# Nanobody substitutions against an Allomuricauda iron chaperone

The target is an iron chaperone from Allomuricauda: MDKKKFKTVDAYFQSVPKHALERMEIIRKTLKEVAPLAEEVISYNMPALRYHGILMYYAAYEKHIGFYAVPSTHKNFSKELSSYKTGKGSVQFPHDQDFPLELIKRMAAFRYQEKLDEVSG

The starting nanobody, numbered sequentially along its chain: QWQLVESGGGLVQAGGSLRLSCTASGFGDYRLNMGWYRQTAGNEREWVAFIYRLDVILYADSVKGRFTISRDNAKNTVYLQMNSLKPEDTAVYYCATAVIIGGKARRYWGQGTPVTVSS

Co-folded model of the target and the binder:
């Protein structure tokens, strides 16, 4: 990752390499539609969605897209994530594999529902 | 005035089925999701199943494979088909929806429909 600091998600997207751009635009659109009350922000110098705190992040890397939610979301989907490289609250989606958009939708909706329950009661 | 009306609860033997319905009125197109919570005595409400925009559907682990949520947008109605019912599914089932008011999500509840699963 370059050390360039981004102030907006739009500025970040101007730096996305061509081979990642289609998947990044699809995930961006999808996350906004799944979490309609969340706002787009930059956090840890990458695109994130915020609704009463950060919900999730995503970023383009040379060989994968990184998707970062909280550990509880990744644990809930651990079976579906078993074929990917993962951390405690992160997963790598390689560019050379099919893009699992339906899984990303479900993870994002789970995280958003979790936050709605926390703040709505 | 907004309204959520549940129906379909009742008494059923273990292994049986019930279908819950929830009709929303007065919310317009501001609904974010619609679905079901349930509550046993002395416990907090727990979510069961929700359907979101783009037909994203979530189920709690305890009901996956047994319950199916669906909707009829023309009737503003969501259904919960509950199959292979177990005594631990006994609860009051609440329809719920989140709507946008003043830029914030607010959750609204139906009055609940009791489900009893006898052994």

Every structure and outcome here reflects how a prediction sees the interface, and none is a laboratory measurement.

## CDR3 and CDR2

What do A98F and R107K, both in CDR3, do to the starting design?

Result: The modelled interface improves. The start has no reliable placement, but now Phe98 lies against target Leu116 and Ser120, while Lys107 forms a salt bridge with target Asp117 and also meets Ser120. Added nonpolar surface plausibly helps, though neither substitution is tested alone. This variant becomes the template, the design on which further changes are made.

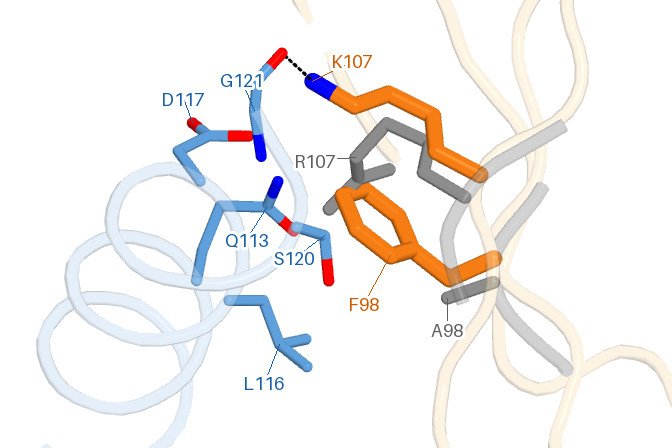
R107K and A98F near target Leu116, Asp117 and Ser120, with old side chains gray, new ones orange and target residues blue. Dashes in these pictures mark polar contacts in a single prediction; the description keeps to bonds found in a majority of the models.

What if Y52F in CDR2 accompanies K107R?

Result: The interface improves again, and both substitutions are kept. Phe52 gives up tyrosine's hydrogen bond to target Gln113 but still rests on it and adds target Ala109, a suitably nonpolar neighbor. Arg107 preserves the salt bridge and trades contact with target Ser120 for a hydrogen bond to the target's Gly121 backbone. Either change could be responsible.

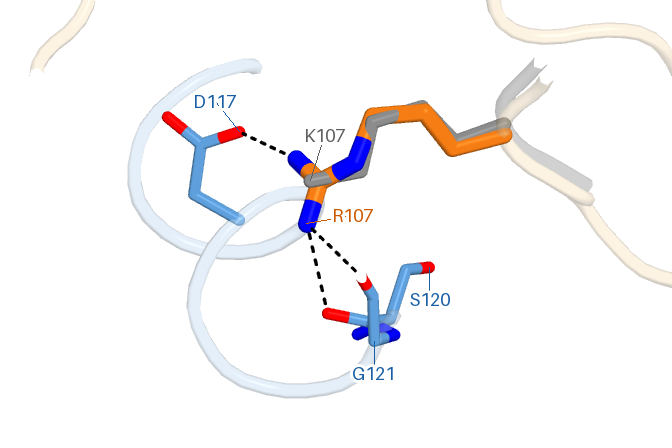
K107R beside target Asp117, Ser120 and Gly121.

How do R53M in CDR2 and I100W in CDR3 fare?

Result: The modelled interface deteriorates sharply, so the template stands. Position 53 merely shifts its faint contact from target Pro36 to Glu33, and Trp100 meets target Leu37 as isoleucine does. Binder Leu32 moves from target Pro36 to Leu37, and binder Ala105 gains backbone hydrogen bonds to target Tyr51 and Ser120. This suggests rearranged loops but does not explain so large a loss.

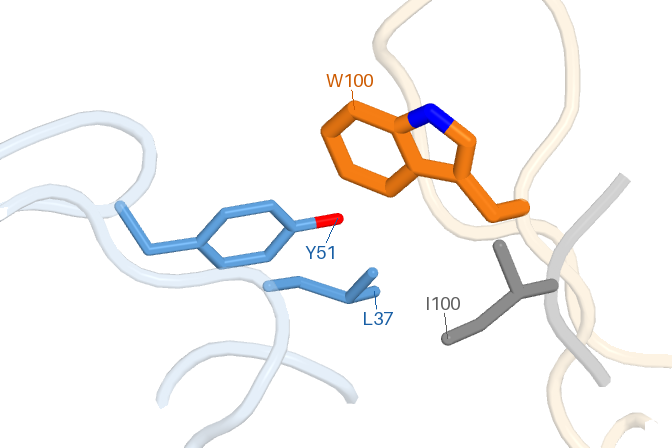
I100W with target Leu37 and Tyr51.

What comes of F50V and L58I, both in CDR2?

Result: This pair improves the interface and enters the template. Val50 keeps phenylalanine's contact with target Gln113. Ile58 retains leucine's contacts with target Arg106, Ala109 and Phe110 and also reaches Gln113, as does the binder's framework Trp47. A smaller side chain and different branching may together let this face settle around the target helix.

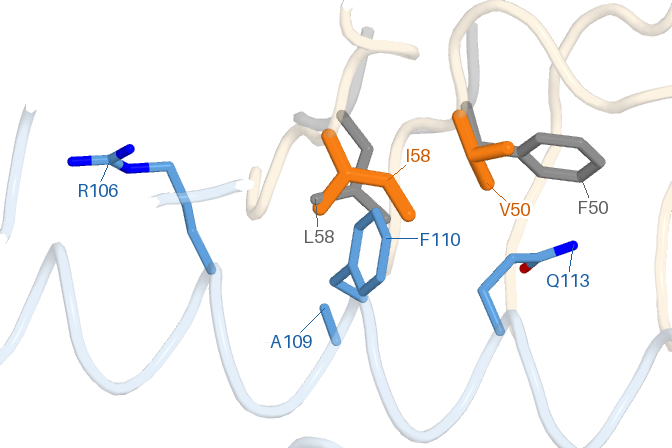
L58I and F50V against target Arg106, Ala109, Phe110 and Gln113.

## Position 107 and the CDR2 face

Where do I57D in CDR2 and R107T lead?

Result: The interface deteriorates severely, and the nanobody can no longer be placed with confidence. Threonine cannot replace Arg107's salt bridge to target Asp117. Ile57 only grazes target Arg106, and any attraction between that arginine and the new aspartate fails to rescue the pair.

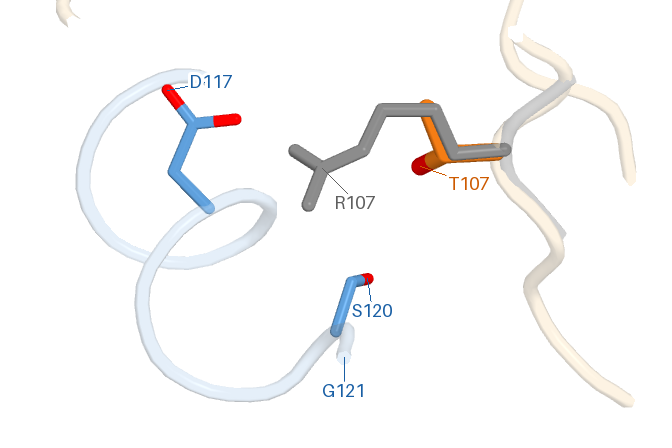
R107T, laid onto the template's pose, near target Asp117, Ser120 and Gly121.

And if R107T comes with F52N?

Result: The deterioration is again large. A pose survives, but Asn52 only brushes target Ala109, where phenylalanine covers both Ala109 and Gln113. Thr107 loses the salt bridge and scarcely reaches target Ser120. Binder Leu32 also leaves target Pro36 and Tyr112, and binder Trp47 leaves target Gln113, suggesting that the loosening spreads.

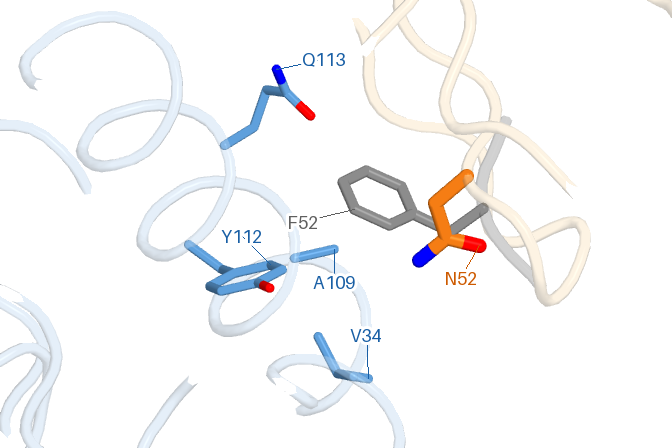
F52N among target Val34, Ala109, Tyr112 and Gln113.

What happens when F52V and I58Y relocate an aromatic ring within CDR2?

Result: The variant does far worse than the template, with no dependable pose. Valine probably covers less of target Ala109 and Gln113 than Phe52 does, while tyrosine may crowd Ile58's place beside target Arg106 and Phe110.

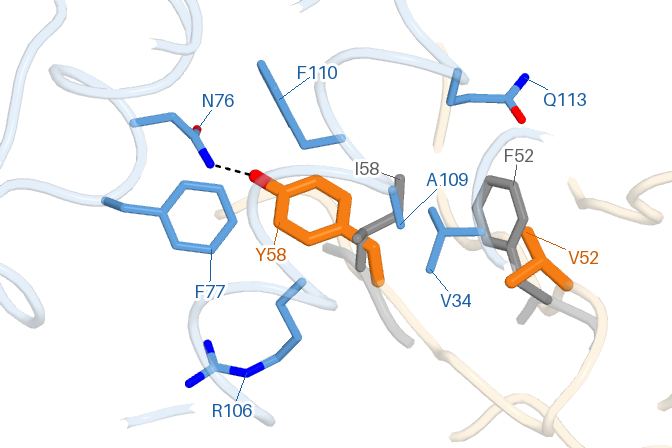
I58Y and F52V near target Arg106, Ala109, Phe110 and Gln113.

How does the template respond to two amides, I58Q and F98N?

Result: Its modelled interface deteriorates greatly, and placement becomes uncertain. In the template, Ile58 lies along the target helix around Phe110, and Phe98 against target Leu116 and Ser120. Amides are costly to bury without hydrogen-bond partners, which could matter at either site.

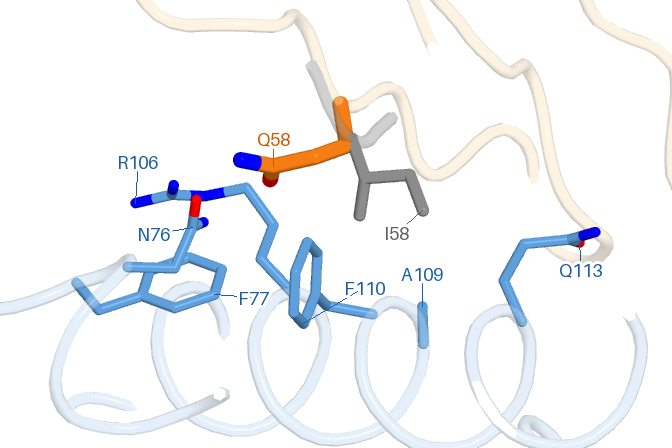
I58Q with target Asn76, Arg106, Ala109, Phe110 and Gln113.

What about replacing two arginines through R53G and R107N?

Result: A steep deterioration follows, leaving no trustworthy pose. Arg53 has no consistent target partner, whereas Arg107 pairs with target Asp117. Losing that charge pair is a plausible cause, although glycine may also loosen CDR2.

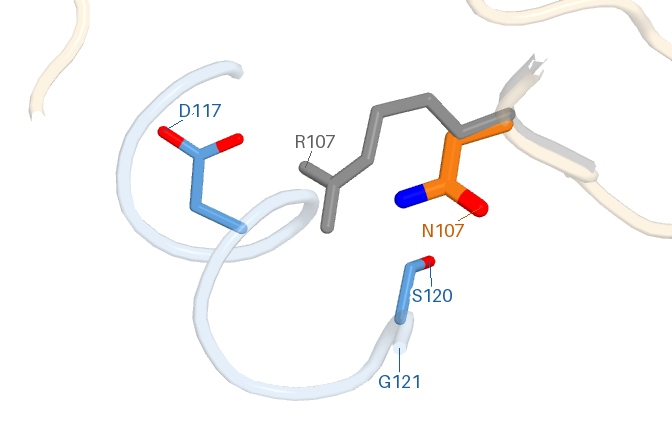
R107N beside target Asp117, Ser120 and Gly121.

What do the nonpolar CDR3 substitutions A105M and R107L bring?

Result: The interface fares much worse, and the prediction settles on no clear arrangement. Leucine offers target Asp117 none of arginine's charge. Ala105 sits just within reach of target Leu37, Tyr51 and Leu116, so methionine might fill space there or crowd it.

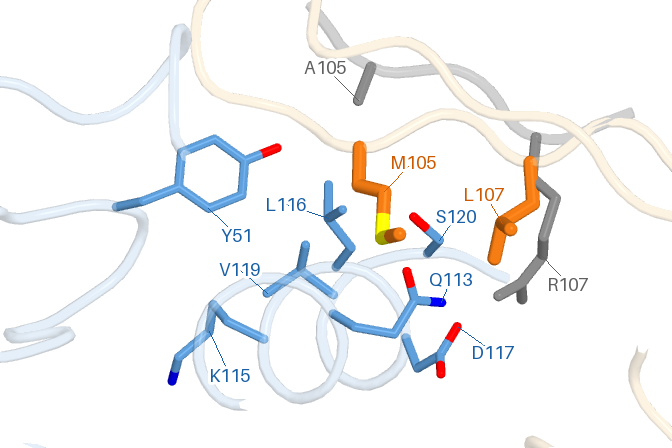
A105M and R107L, laid onto the template's pose, near target Tyr51, Leu116, Asp117 and Ser120.

## The loops facing target Glu33 to Leu37

What is the effect of L54F in CDR2 with K104E in CDR3?

Result: The modelled interface deteriorates. Leu54 rests against target Glu33, which Phe54 only skims, so a larger side chain need not make more contact. Position 104 grazes target Leu37 as either lysine or glutamate, and the contacts reveal no effect of the charge reversal.

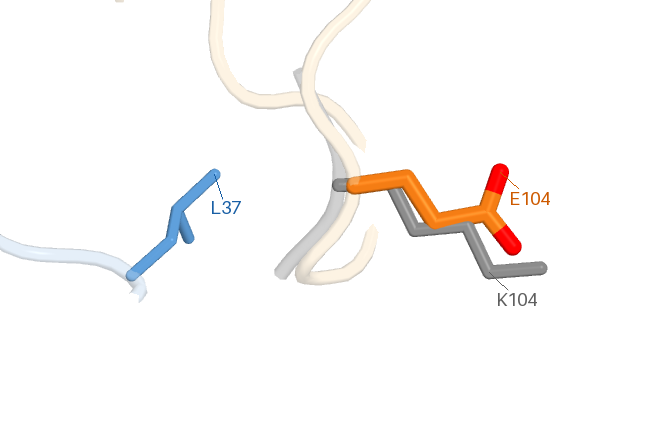
K104E next to target Leu37.

How does CDR3 take F98L together with I100Y?

Result: The interface deteriorates heavily, with no reliable placement. Leucine stays nonpolar but may not match Phe98's broad surface against target Leu116 and Ser120. Tyrosine puts a ring where Ile100 meets target Pro36 and Leu37. Tryptophan at 100 also belongs to a much poorer variant, hinting at limited room, though neither ring is tested alone.

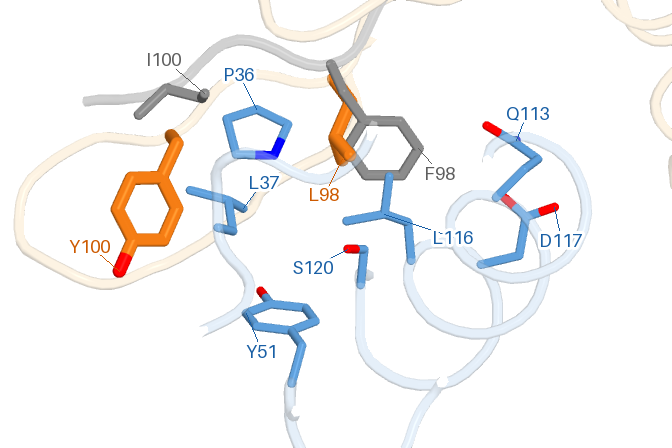
F98L and I100Y with target Pro36, Leu37, Leu116 and Ser120.

## Along the target helix from Lys105 to Asp117

What follows from F52I and F98S?

Result: The variant falls far below the template and has no definite pose. It removes the rings facing target Ala109 and Gln113 at one site and Leu116 and Ser120 at the other. Branched isoleucine and small, polar serine may both be poor replacements for a flat surface.

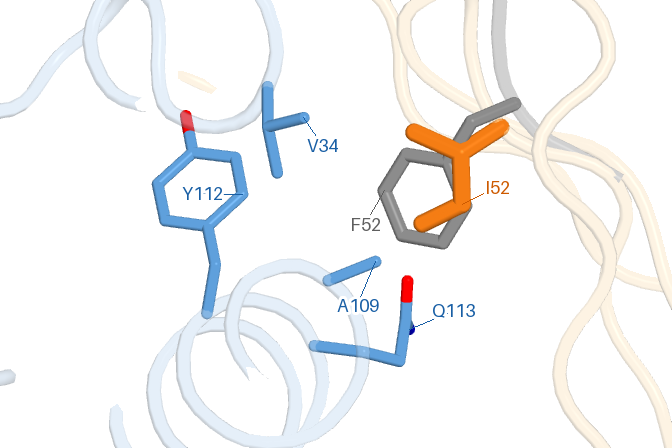
F52I among target Val34, Ala109, Tyr112 and Gln113.

What if I58L and F98A restore two starting residues?

Result: The interface deteriorates, though a pose remains. Leu58 holds target Arg106, Ala109 and Phe110 but misses Gln113, and Ala98 keeps none of phenylalanine's contacts. Binder Leu32 loses target Tyr112, binder Trp47 loses target Gln113, and binder Lys64 loses its hydrogen bond to the target's Asn76 backbone. Phe98 is therefore not indispensable for a pose, although the predictions prefer it together with Ile58.

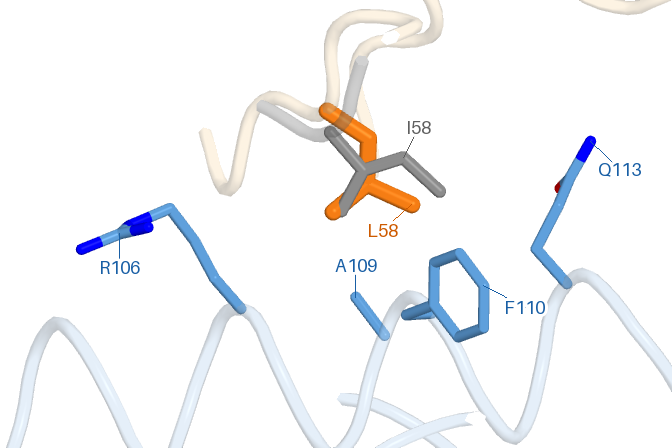
I58L against target Arg106, Ala109, Phe110 and Gln113.

How do the adjacent CDR2 substitutions I58Y and Y59S behave?

Result: The modelled interface deteriorates drastically, and its geometry is unresolved. Tyrosine may again be too bulky for Ile58's place on the helix. Tyr59 makes only glancing contact with target Asn76, but it could support the nanobody's own structure.

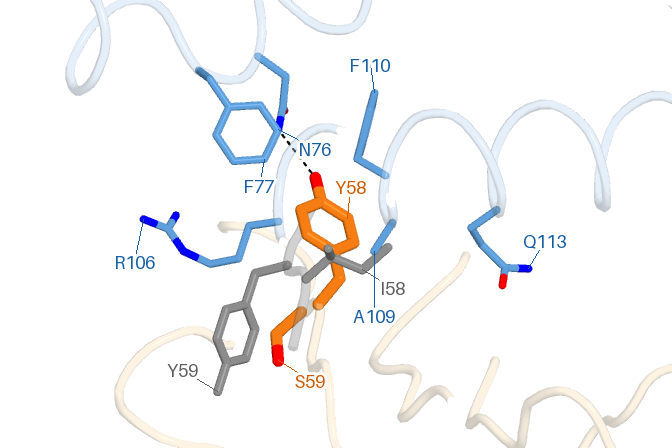
I58Y and Y59S near target Asn76, Phe77, Arg106 and Phe110.

## Around target Tyr112 and Gln113

What do Y59N and A105W do together?

Result: They bring a major deterioration, without a credible pose. Tyr59 lightly touches target Asn76, as Ala105 does target Leu37, Tyr51 and Leu116. Such faint contacts explain little, though tryptophan may simply not fit where alanine does.

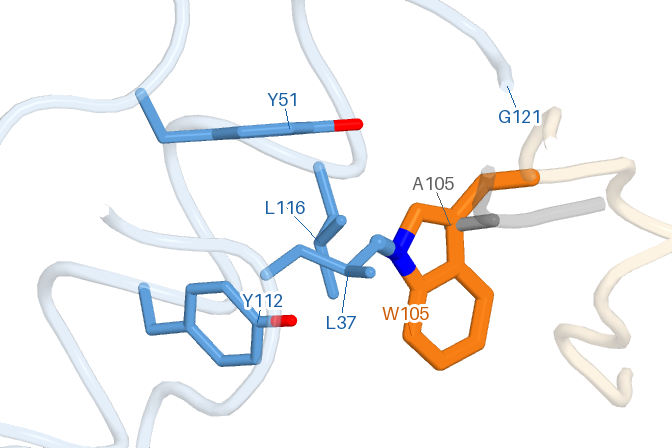
A105W among target Leu37, Tyr51, Tyr112 and Leu116.

Where does L32M in CDR1, paired with F52V, leave the design?

Result: It ends up far behind the template. Met32 keeps leucine's contacts with target Pro36, Tyr112 and Leu116 and adds Leu37, but Val52 hardly reaches Phe52's target partners, Ala109 and Gln113. Binder Arg53 gains contact with target Pro36 and a hydrogen bond to the target's Glu33 backbone, while the backbone of binder Asp61 bonds to target Asn76. These additions apparently cannot offset the missing ring, a cost of flexible methionine, or both.

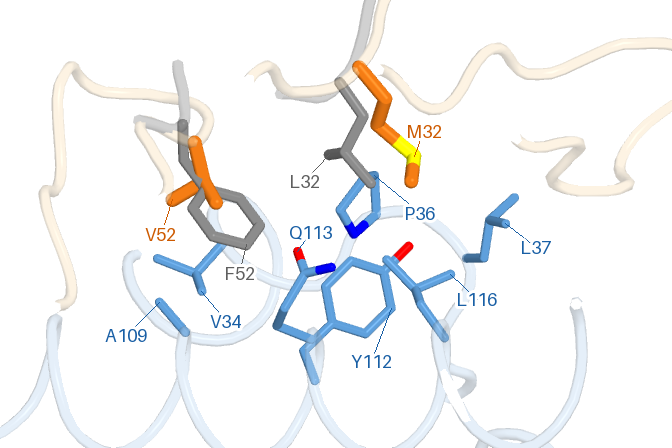
L32M and F52V with target Pro36, Leu37, Ala109, Tyr112 and Gln113.

What do V50Q and V56W make of the CDR2 face?

Result: The interface deteriorates. Gln50 keeps valine's contact with target Gln113 and adds a hydrogen bond. Trp56 retains Val56's contact with target Lys105 but exchanges Arg106 for Glu33 and Val34. The backbones of binder Tyr59 and Asp61 gain hydrogen bonds to target Asn76, yet binder Leu32 loses target Pro36 and Tyr112, and binder Trp47 loses target Gln113. The lost packing may outweigh the new bonds.

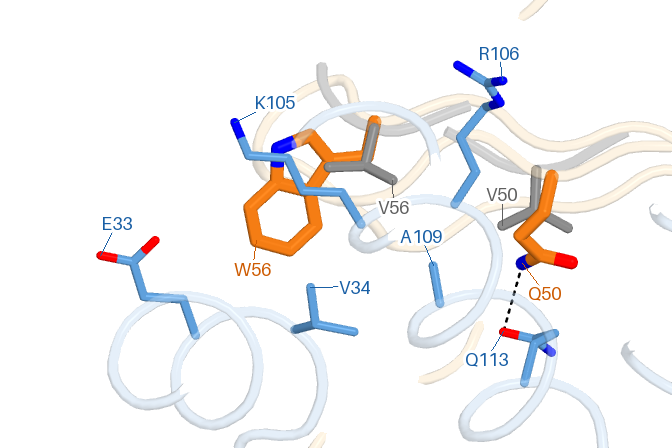
V56W and V50Q near target Glu33, Val34, Lys105, Arg106 and Gln113.

## The whole interface

The best design is the template carrying F50V, Y52F, L58I and A98F, with arginine back at 107. Its modelled interface is far better than the start's and is predicted with moderate confidence.

Its sequence: QWQLVESGGGLVQAGGSLRLSCTASGFGDYRLNMGWYRQTAGNEREWVAVIFRLDVIIYADSVKGRFTISRDNAKNTVYLQMNSLKPEDTAVYYCATFVIIGGKARRYWGQGTPVTVSS

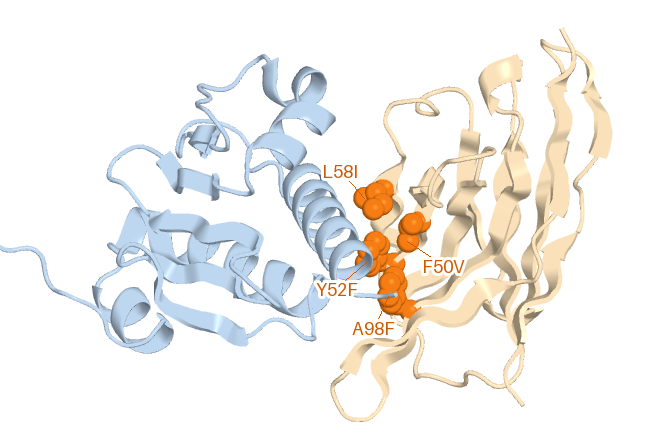
The final complex, with the target pale blue, the binder pale orange and side chains that differ from the start as orange spheres.

What does this target want from a binder? The predictions favor closely fitted nonpolar side chains along its helix: small Val50 at target Gln113, aromatic Phe52 over Ala109 and Gln113, branched Ile58 around Phe110, and aromatic Phe98 at Leu116 and Ser120. They also favor a long, positive side chain at binder position 107, opposite target Asp117.

Around these, binder Leu32 and Ile100 cover the patch near target Pro36, while binder Leu54 and Val56 meet target Glu33 and Lys105 respectively. Binder Asn33 and Tyr37 hydrogen-bond to target Gln113, with binder Trp47 resting alongside, and binder Lys64 bonds to target Asn76.

The predictions disfavor variants that remove the charge at 107, drop the rings at 52 or 98, put tyrosine or glutamine at 58, or add bulk at 54, 56, 100 or 105. Because the substitutions come in pairs, each of these preferences is an inference. Extra contacts alone are a poor guide, since several variants gain hydrogen bonds and still fare worse.